# Minibinder mutations against a YtzH-like protein

The target is a YtzH-like protein from Bacillaceae.

Target sequence: MLTAKDQLTLLKDLLSEHAEDCCGTVAECQQIQRLVRFLIANNKVEDEQVQQILPAIYQYSLQAETSSNLNEHIVANQQQLNGWASSIEDLKYL

Starting binder sequence: MKIKYKDYSLEEIIKLSFKYRFKDREEEAEEYAKKGSKIILSKEDFRNYALALIEANADDDELDEKSLALIGSRLERYIKRYIKANQ

Predicted starting complex, target first:
């Protein structure tokens, strides 16, 4: 059975790699959206800090998907992407 | 082409993902399929990561060629990272 830890690990990788690579794809934005929907719908994220950032991550991924220039959108949000990835990483063993 | 991923084992989906990731490069596809199979046997975290990735890419429990290639690309990154960390 998949846990929130497994889904958060994948989410962290996607966010940090967008920030690191300064580029991405619409498909990766859709992956982020699906992951956040799963995490919210299952209500299994126990950490309050991570619970609070999930809606922001979701809105970011929607804006990125519809952006006229995805890579510029990623660069413009680079600090936020790193901050979200760090927040997830700080959950120790996630 | 579309498959229902629940009709296949995880190992089968991973192998197929590398087929589409390395389309027309059969040697690389077979190389990564073997590496993935070996890691599945020894690392539960890899199995769970792959399952989460499959669920994040499926539409109505189905995976198409594009989704399989994206899964393969992500798993390729994981495998490279894993091998480097264990050198």
């Amino acid at each position: 059975m998949l846990t929130a830890k497994d889904q958060l690990t994948l989410l962290k990788d996607l966010l940090s790699e967008h920030a690191e690579d300064c580029c991405g794809t619409v498909a990766e934005c859709q992956q982020i959206q699906r992951l956040v929907r799963f995490l919210i719908a299952n209500n299994k994220v126990e950490d309050e800090q991570v619970q609070q950032i999930l809606p922001a991550i979701y809105q970011y991924s929607l804006q990125a998907e519809t952006s006229s220039n995805l890579n510029e959108h990623i660069v413009a949000n680079q600090q936020q992407l790193n901050g979200w990835a760090s927040s997830i990483e700080d959950l120790k063993y996630l | 082409m579309k498959i229902k991923y629940k009709d296949y084992s995880l190992e089968e989906i991973i192998k197929l993902s590398f087929k589409y990731r390395f389309k027309d490069r059969e040697e690389e596809a077979e190389e990564y399929a073997k590496k993935g199979s070996k890691i599945i046997l020894s690392k539960e975290d890899f199995r769970n990561y792959a399952l989460a990735l499959i669920e994040a890419n499926a539409d109505d429990d189905e995976l198409d060629e594009k989704s399989l290639a994206l899964i393969g690309s992500r798993l390729e990154r994981y495998i490279k990272r894993y091998i480097k960390a264990n050198q």

Every structure and binding effect described here is a computational prediction, not a measurement.

## A52G

Predicted affinity falls sharply with A52G. In the starting design, Ala52 sits in the binder's helix 3 and rests against the target's Leu2, whereas the mutant cannot be placed reliably on the target. Glycine removes the methyl group and tends to destabilize helices, and either effect could explain the loss.

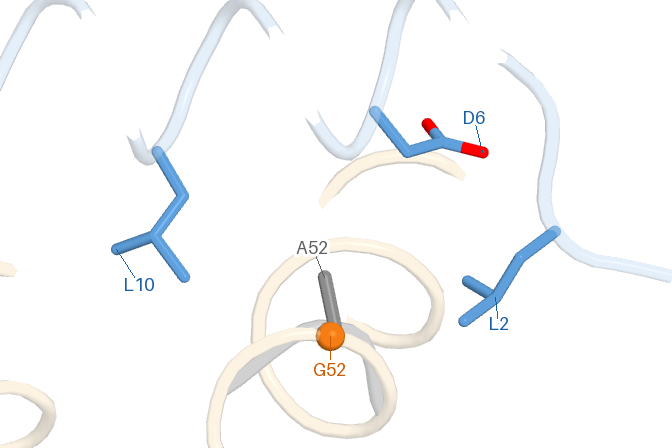
A52G laid onto the earlier design's pose, with the old side chain in gray, the new residue in orange and target residues Leu2, Asp6 and Leu10 in blue. Each close-up shows one of several predicted models, with close polar atoms joined by dashes; the text counts only contacts that most of the models share.

## E55D

The E55D mutant is a poorer predicted binder than the starting design. Glu55, in binder helix 3, lies against the target's Leu2. Aspartate keeps that contact and adds a backbone hydrogen bond to the target's Arg34, so the contacts do not explain the decline. Aspartate's lower helix propensity may contribute.

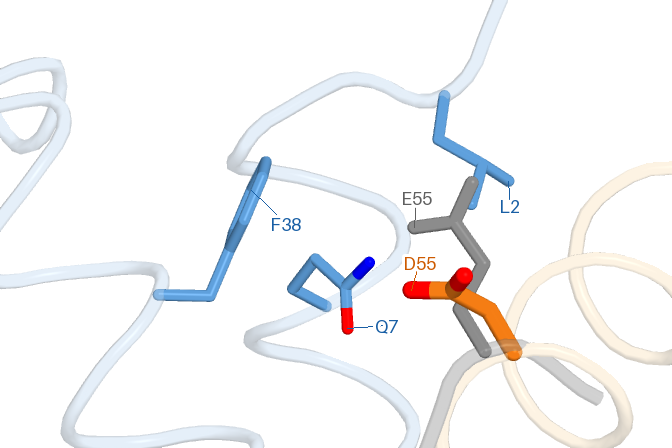
E55D beside target residues Leu2, Gln7 and Phe38.

## A56F

With A56F, predicted affinity is far lower than for the starting design. Ala56 of binder helix 3 sits against the target's Leu35, and with phenylalanine there, no dependable complex emerges. The ring probably needs more room than this spot offers.

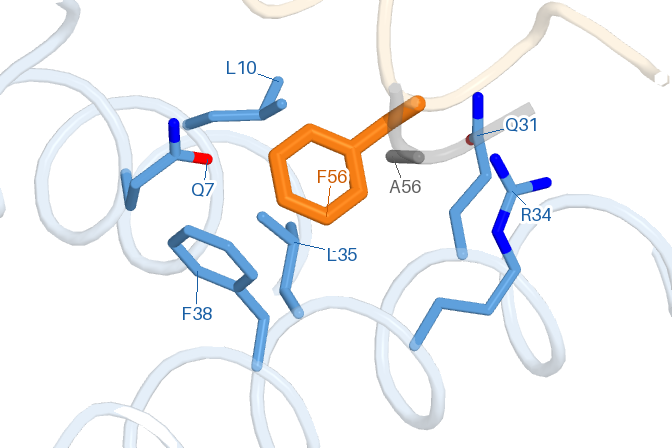
A56F among target residues including Gln31, Arg34, Leu35 and Phe38.

## R74N

R74N leaves predicted affinity about the same and is not kept. Arg74, in binder helix 4, touches the target's Leu10 and Leu14 and forms salt bridges with Glu17 and Glu28. Asparagine instead contacts and hydrogen-bonds to the target's Gln31. Helix 3 also changes partners, gaining contact with the target's Phe38 while losing some packing on Leu2 and Asp13. These gains and losses may cancel.

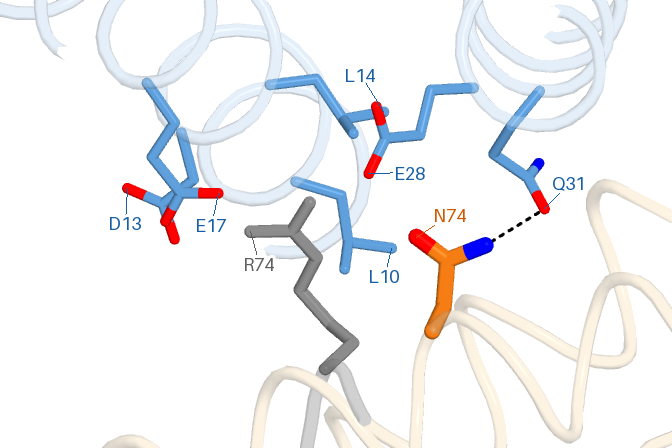
R74N with target residues including Leu14, Glu17, Glu28 and Gln31.

## R74Y

R74Y makes a much poorer predicted binder than the starting design. Tyrosine cannot reproduce arginine's salt bridges to the target's Glu17 and Glu28, and the mutant's placement becomes uncertain. Since neutral asparagine is tolerated here, the rigid, bulky ring is a likelier cause than the lost charge.

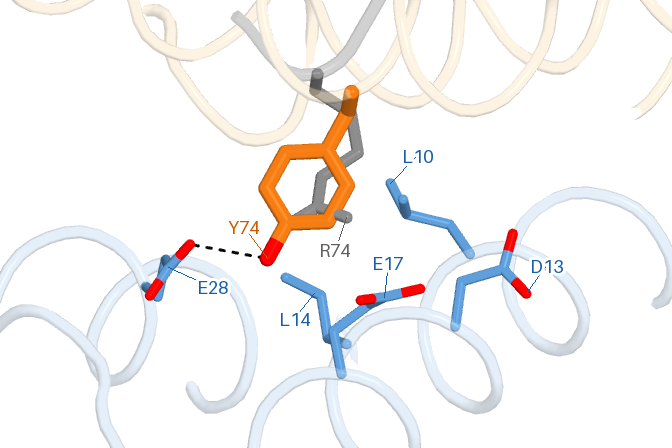
R74Y near target residues Leu10, Asp13, Leu14, Glu17 and Glu28.

## A50L+E55L

Predicted affinity rises with A50L+E55L, and this mutant becomes the best design so far. Both mutations lie in binder helix 3. Position 50 has no lasting contact with the target before or after, while Leu55 only grazes the target's Leu2, Gln7 and Arg34, where Glu55 rested on Leu2.

Nearby, the binder's Asn48 gains hydrogen bonds to the target's Asp6 and Met1 backbone, and meets Leu2 as the binder's Leu51 and Ala52 leave it. Leucine favors helices and might help this one settle against the target, but neither mutation can be credited alone.

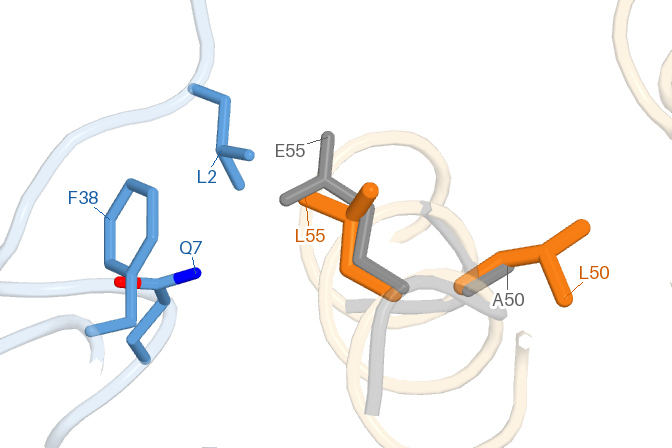
A50L+E55L with target residues Leu2, Gln7 and Phe38.

## R74Q

Adding R74Q gives higher predicted affinity, and the mutation is carried forward. Before the change, the binder's Arg74 touches the target's Leu14 and forms a salt bridge with Glu17. Gln74 holds Glu17 through a hydrogen bond instead, and the binder's Leu70 gains contact with the target's Gln31, although binder residues Asn48 and Ala56 lose some interactions. Glutamine may suit the site because it is less bulky than arginine or tyrosine yet reaches farther than asparagine.

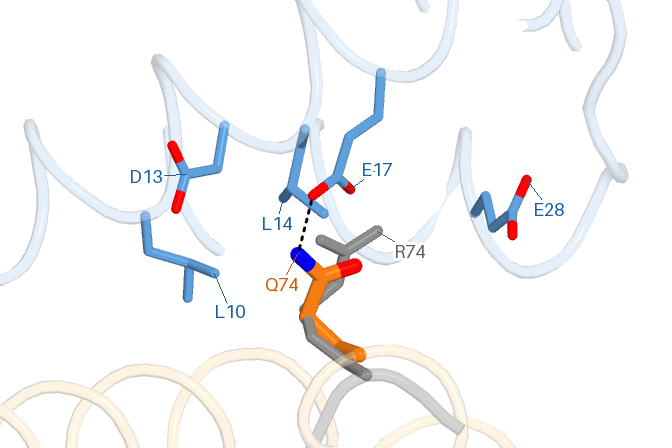
R74Q alongside target residues Leu10, Asp13, Leu14, Glu17 and Glu28.

## R77E

Predicted affinity hardly moves with R77E, so Arg77 stays. This arginine in binder helix 4 lies along the target's Glu17 and forms a salt bridge with Asp21. Glutamate makes no persistent contact, and the binder's Gln74 loses its hydrogen bond. New contacts from helix 3 to the target's Asp6, Leu10 and Gln31 may offset a charge reversal that would otherwise seem costly beside acidic residues.

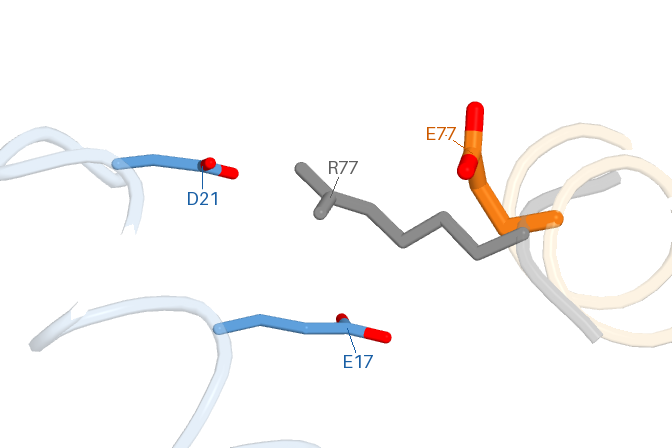
R77E opposite target residues Glu17 and Asp21.

## N48K

The N48K mutant roughly matches the best design so far in predicted affinity and is not adopted. Asn48, in binder helix 3, already touches the target's Asp6, and lysine adds a salt bridge to it. Packing shifts along the helix, and the binder's Gln74 loses its bond to the target's Glu17. Surface salt bridges often yield little because water competes for the charges, which may apply here.

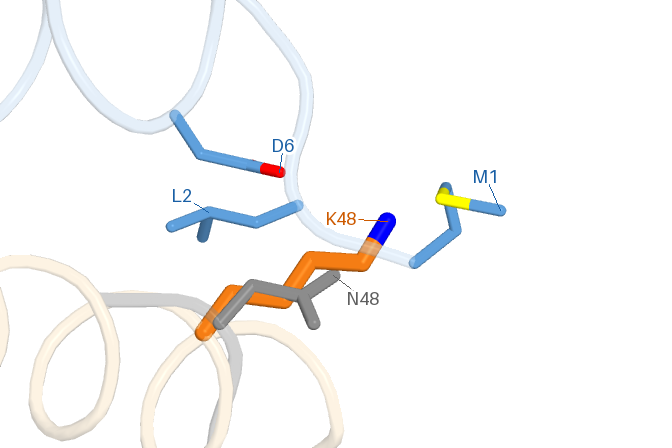
N48K next to target residues Met1, Leu2 and Asp6.

## L70W

With L70W, predicted affinity falls steeply. Leu70 in binder helix 4 rests against the target's Ala27 and Gln31, but the tryptophan mutant has no well-defined position on the target. The large indole probably crowds this part of the interface.

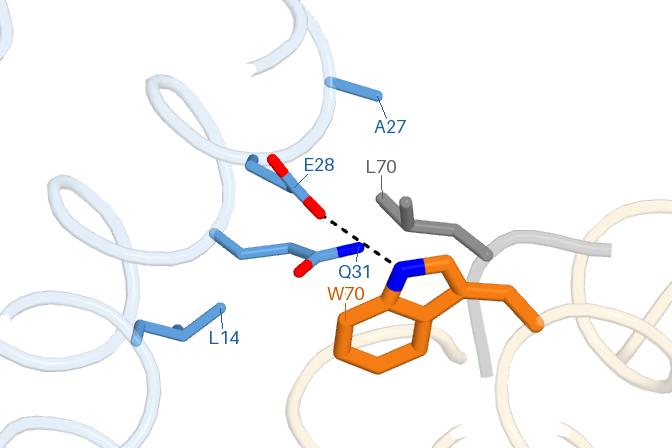
L70W with target residues Leu14, Ala27, Glu28 and Gln31.

## L70A

L70A gives a better predicted binder, which becomes the best design so far. Alanine only brushes the target's Ala27 and Gln31, where leucine made firmer contact. Meanwhile, the binder's Ala56 gains packing against the target's Gln31 and Leu35 and a backbone hydrogen bond to Arg34. Together with the tryptophan result, this suggests that less bulk at position 70 lets the neighboring helix sit closer.

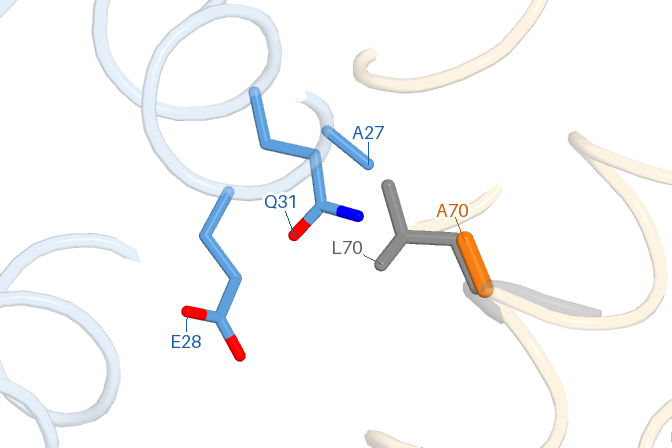
L70A facing target residues Ala27, Glu28 and Gln31.

## Y49T

Predicted affinity is much lower with Y49T. Tyr49, in binder helix 3, spreads across the target's Thr9, Leu10 and Asp13 and hydrogen-bonds to Asp13. With threonine, the complex is no longer predicted with confidence. Threonine also carries a hydroxyl, but it probably lacks the reach and broad surface that this site needs.

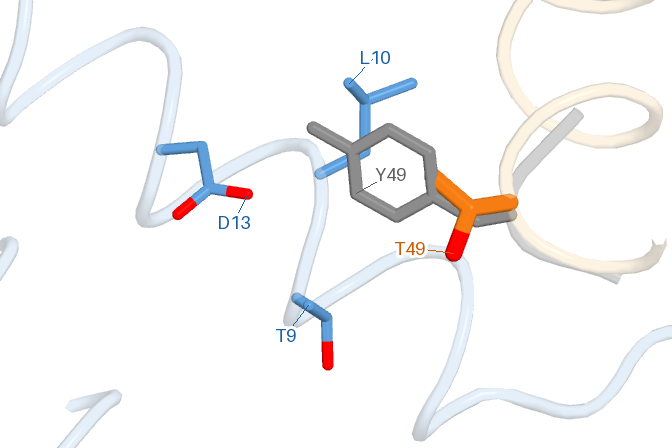
Y49T beside target residues Thr9, Leu10 and Asp13.

## A52R+R77N

The A52R+R77N mutant is a far poorer predicted binder. In the best design so far, Ala52 sits against the target's Gln7, and the binder's Arg77 engages the target's Glu17 and Asp21. The mutant yields no trustworthy arrangement to compare. Crowding by arginine at position 52 is plausible, given that position 77 tolerates glutamate in an earlier design, but the effects of these mutations are not separated.

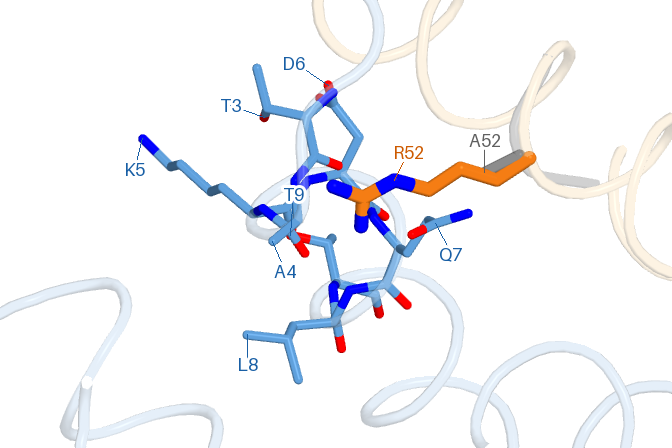
A52R laid onto the earlier design's pose, with target residues Thr3 through Thr9.

## A56I

Predicted affinity falls a long way with A56I. Isoleucine retains alanine's contacts with the target's Gln31 and Leu35 and its backbone hydrogen bond to Arg34, and adds packing against Arg34. However, the binder's Ala52 leaves the target's Gln7, and the binder's Asn57 loses its backbone hydrogen bond to Arg34. The extra bulk may prop helix 3 away from the target.

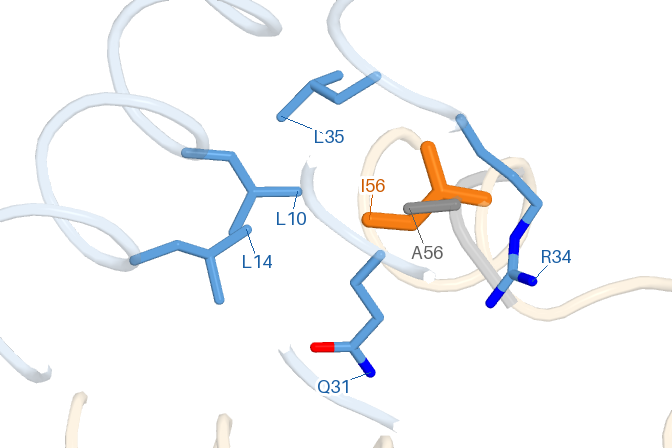
A56I among target residues Leu10, Leu14, Gln31, Arg34 and Leu35.

## A58M

A58M leaves predicted affinity essentially unchanged and is not kept. Ala58, in the binder loop after helix 3, makes only glancing contact with the target's Arg34. Met58 forms a backbone hydrogen bond to that residue, but its longer side chain finds no packing partner, which may be why it adds little.

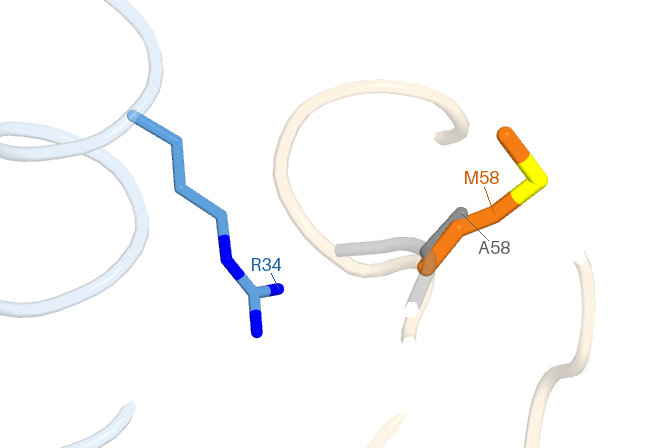
A58M near the target's Arg34.

## A56V

With A56V, predicted affinity is far lower than for the best design so far. Valine preserves alanine's interactions with the target's Gln31, Arg34 and Leu35. Around it, binder residues Ala52 and Leu55 lose contact with the target's Gln7 and Phe38, respectively, and the binder's Asn57 loses its backbone bond to Arg34. Even this modest enlargement appears too much, and valine's branched side chain is also less suited to a helix.

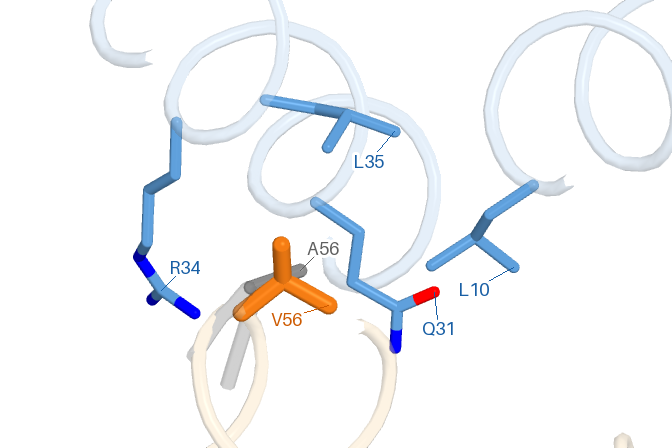
A56V with target residues Leu10, Gln31, Arg34 and Leu35.

## The final design: A50L+E55L+L70A+R74Q

The best design overall carries A50L+E55L+L70A+R74Q. Its predicted affinity is far higher than that of the starting design, and its interface is modelled with confidence.

Final binder sequence: MKIKYKDYSLEEIIKLSFKYRFKDREEEAEEYAKKGSKIILSKEDFRNYLLALILANADDDELDEKSLAAIGSQLERYIKRYIKANQ

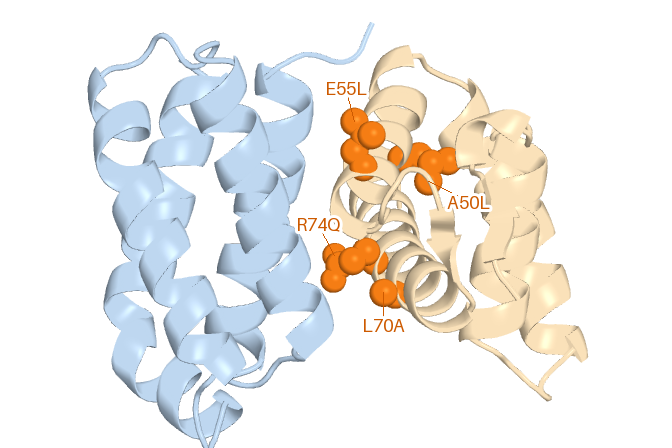
The whole final complex, with the target in pale blue, the binder in pale orange and the side chains changed by A50L+E55L+L70A+R74Q as orange spheres.

## What this target wants from a binder

The predictions favor a closely seated helix 3. The binder's Tyr49 supplies an aromatic surface for the target's Thr9 and Leu10 and a hydrogen bond to Asp13. Hydrophobic binder residues Leu53 and Leu55 meet the target's Leu10 and Phe38. Toward the helix ends, the binder's polar Glu44 and Asn48 bond to the target's Met1 backbone, and its Asn57 bonds to the target's Gln31 and Arg34. Alanine is the favored residue among those tried at binder positions 52 and 56.

On helix 4, the predictions favor a small side chain at position 70 and glutamine at 74. The binder's Arg77 and Arg81 complement the target's acidic Asp13, Glu17 and Asp21, although the positive charge at 77 appears dispensable and position 81 is untested.

The changes to avoid are glycine at 52, aspartate at 55, anything larger than alanine at 56, bulky aromatics at 70 or 74, and a short replacement for Tyr49. An added salt bridge or local contact does not reliably raise predicted affinity, and leaving room for helix 3 to fit appears to matter more.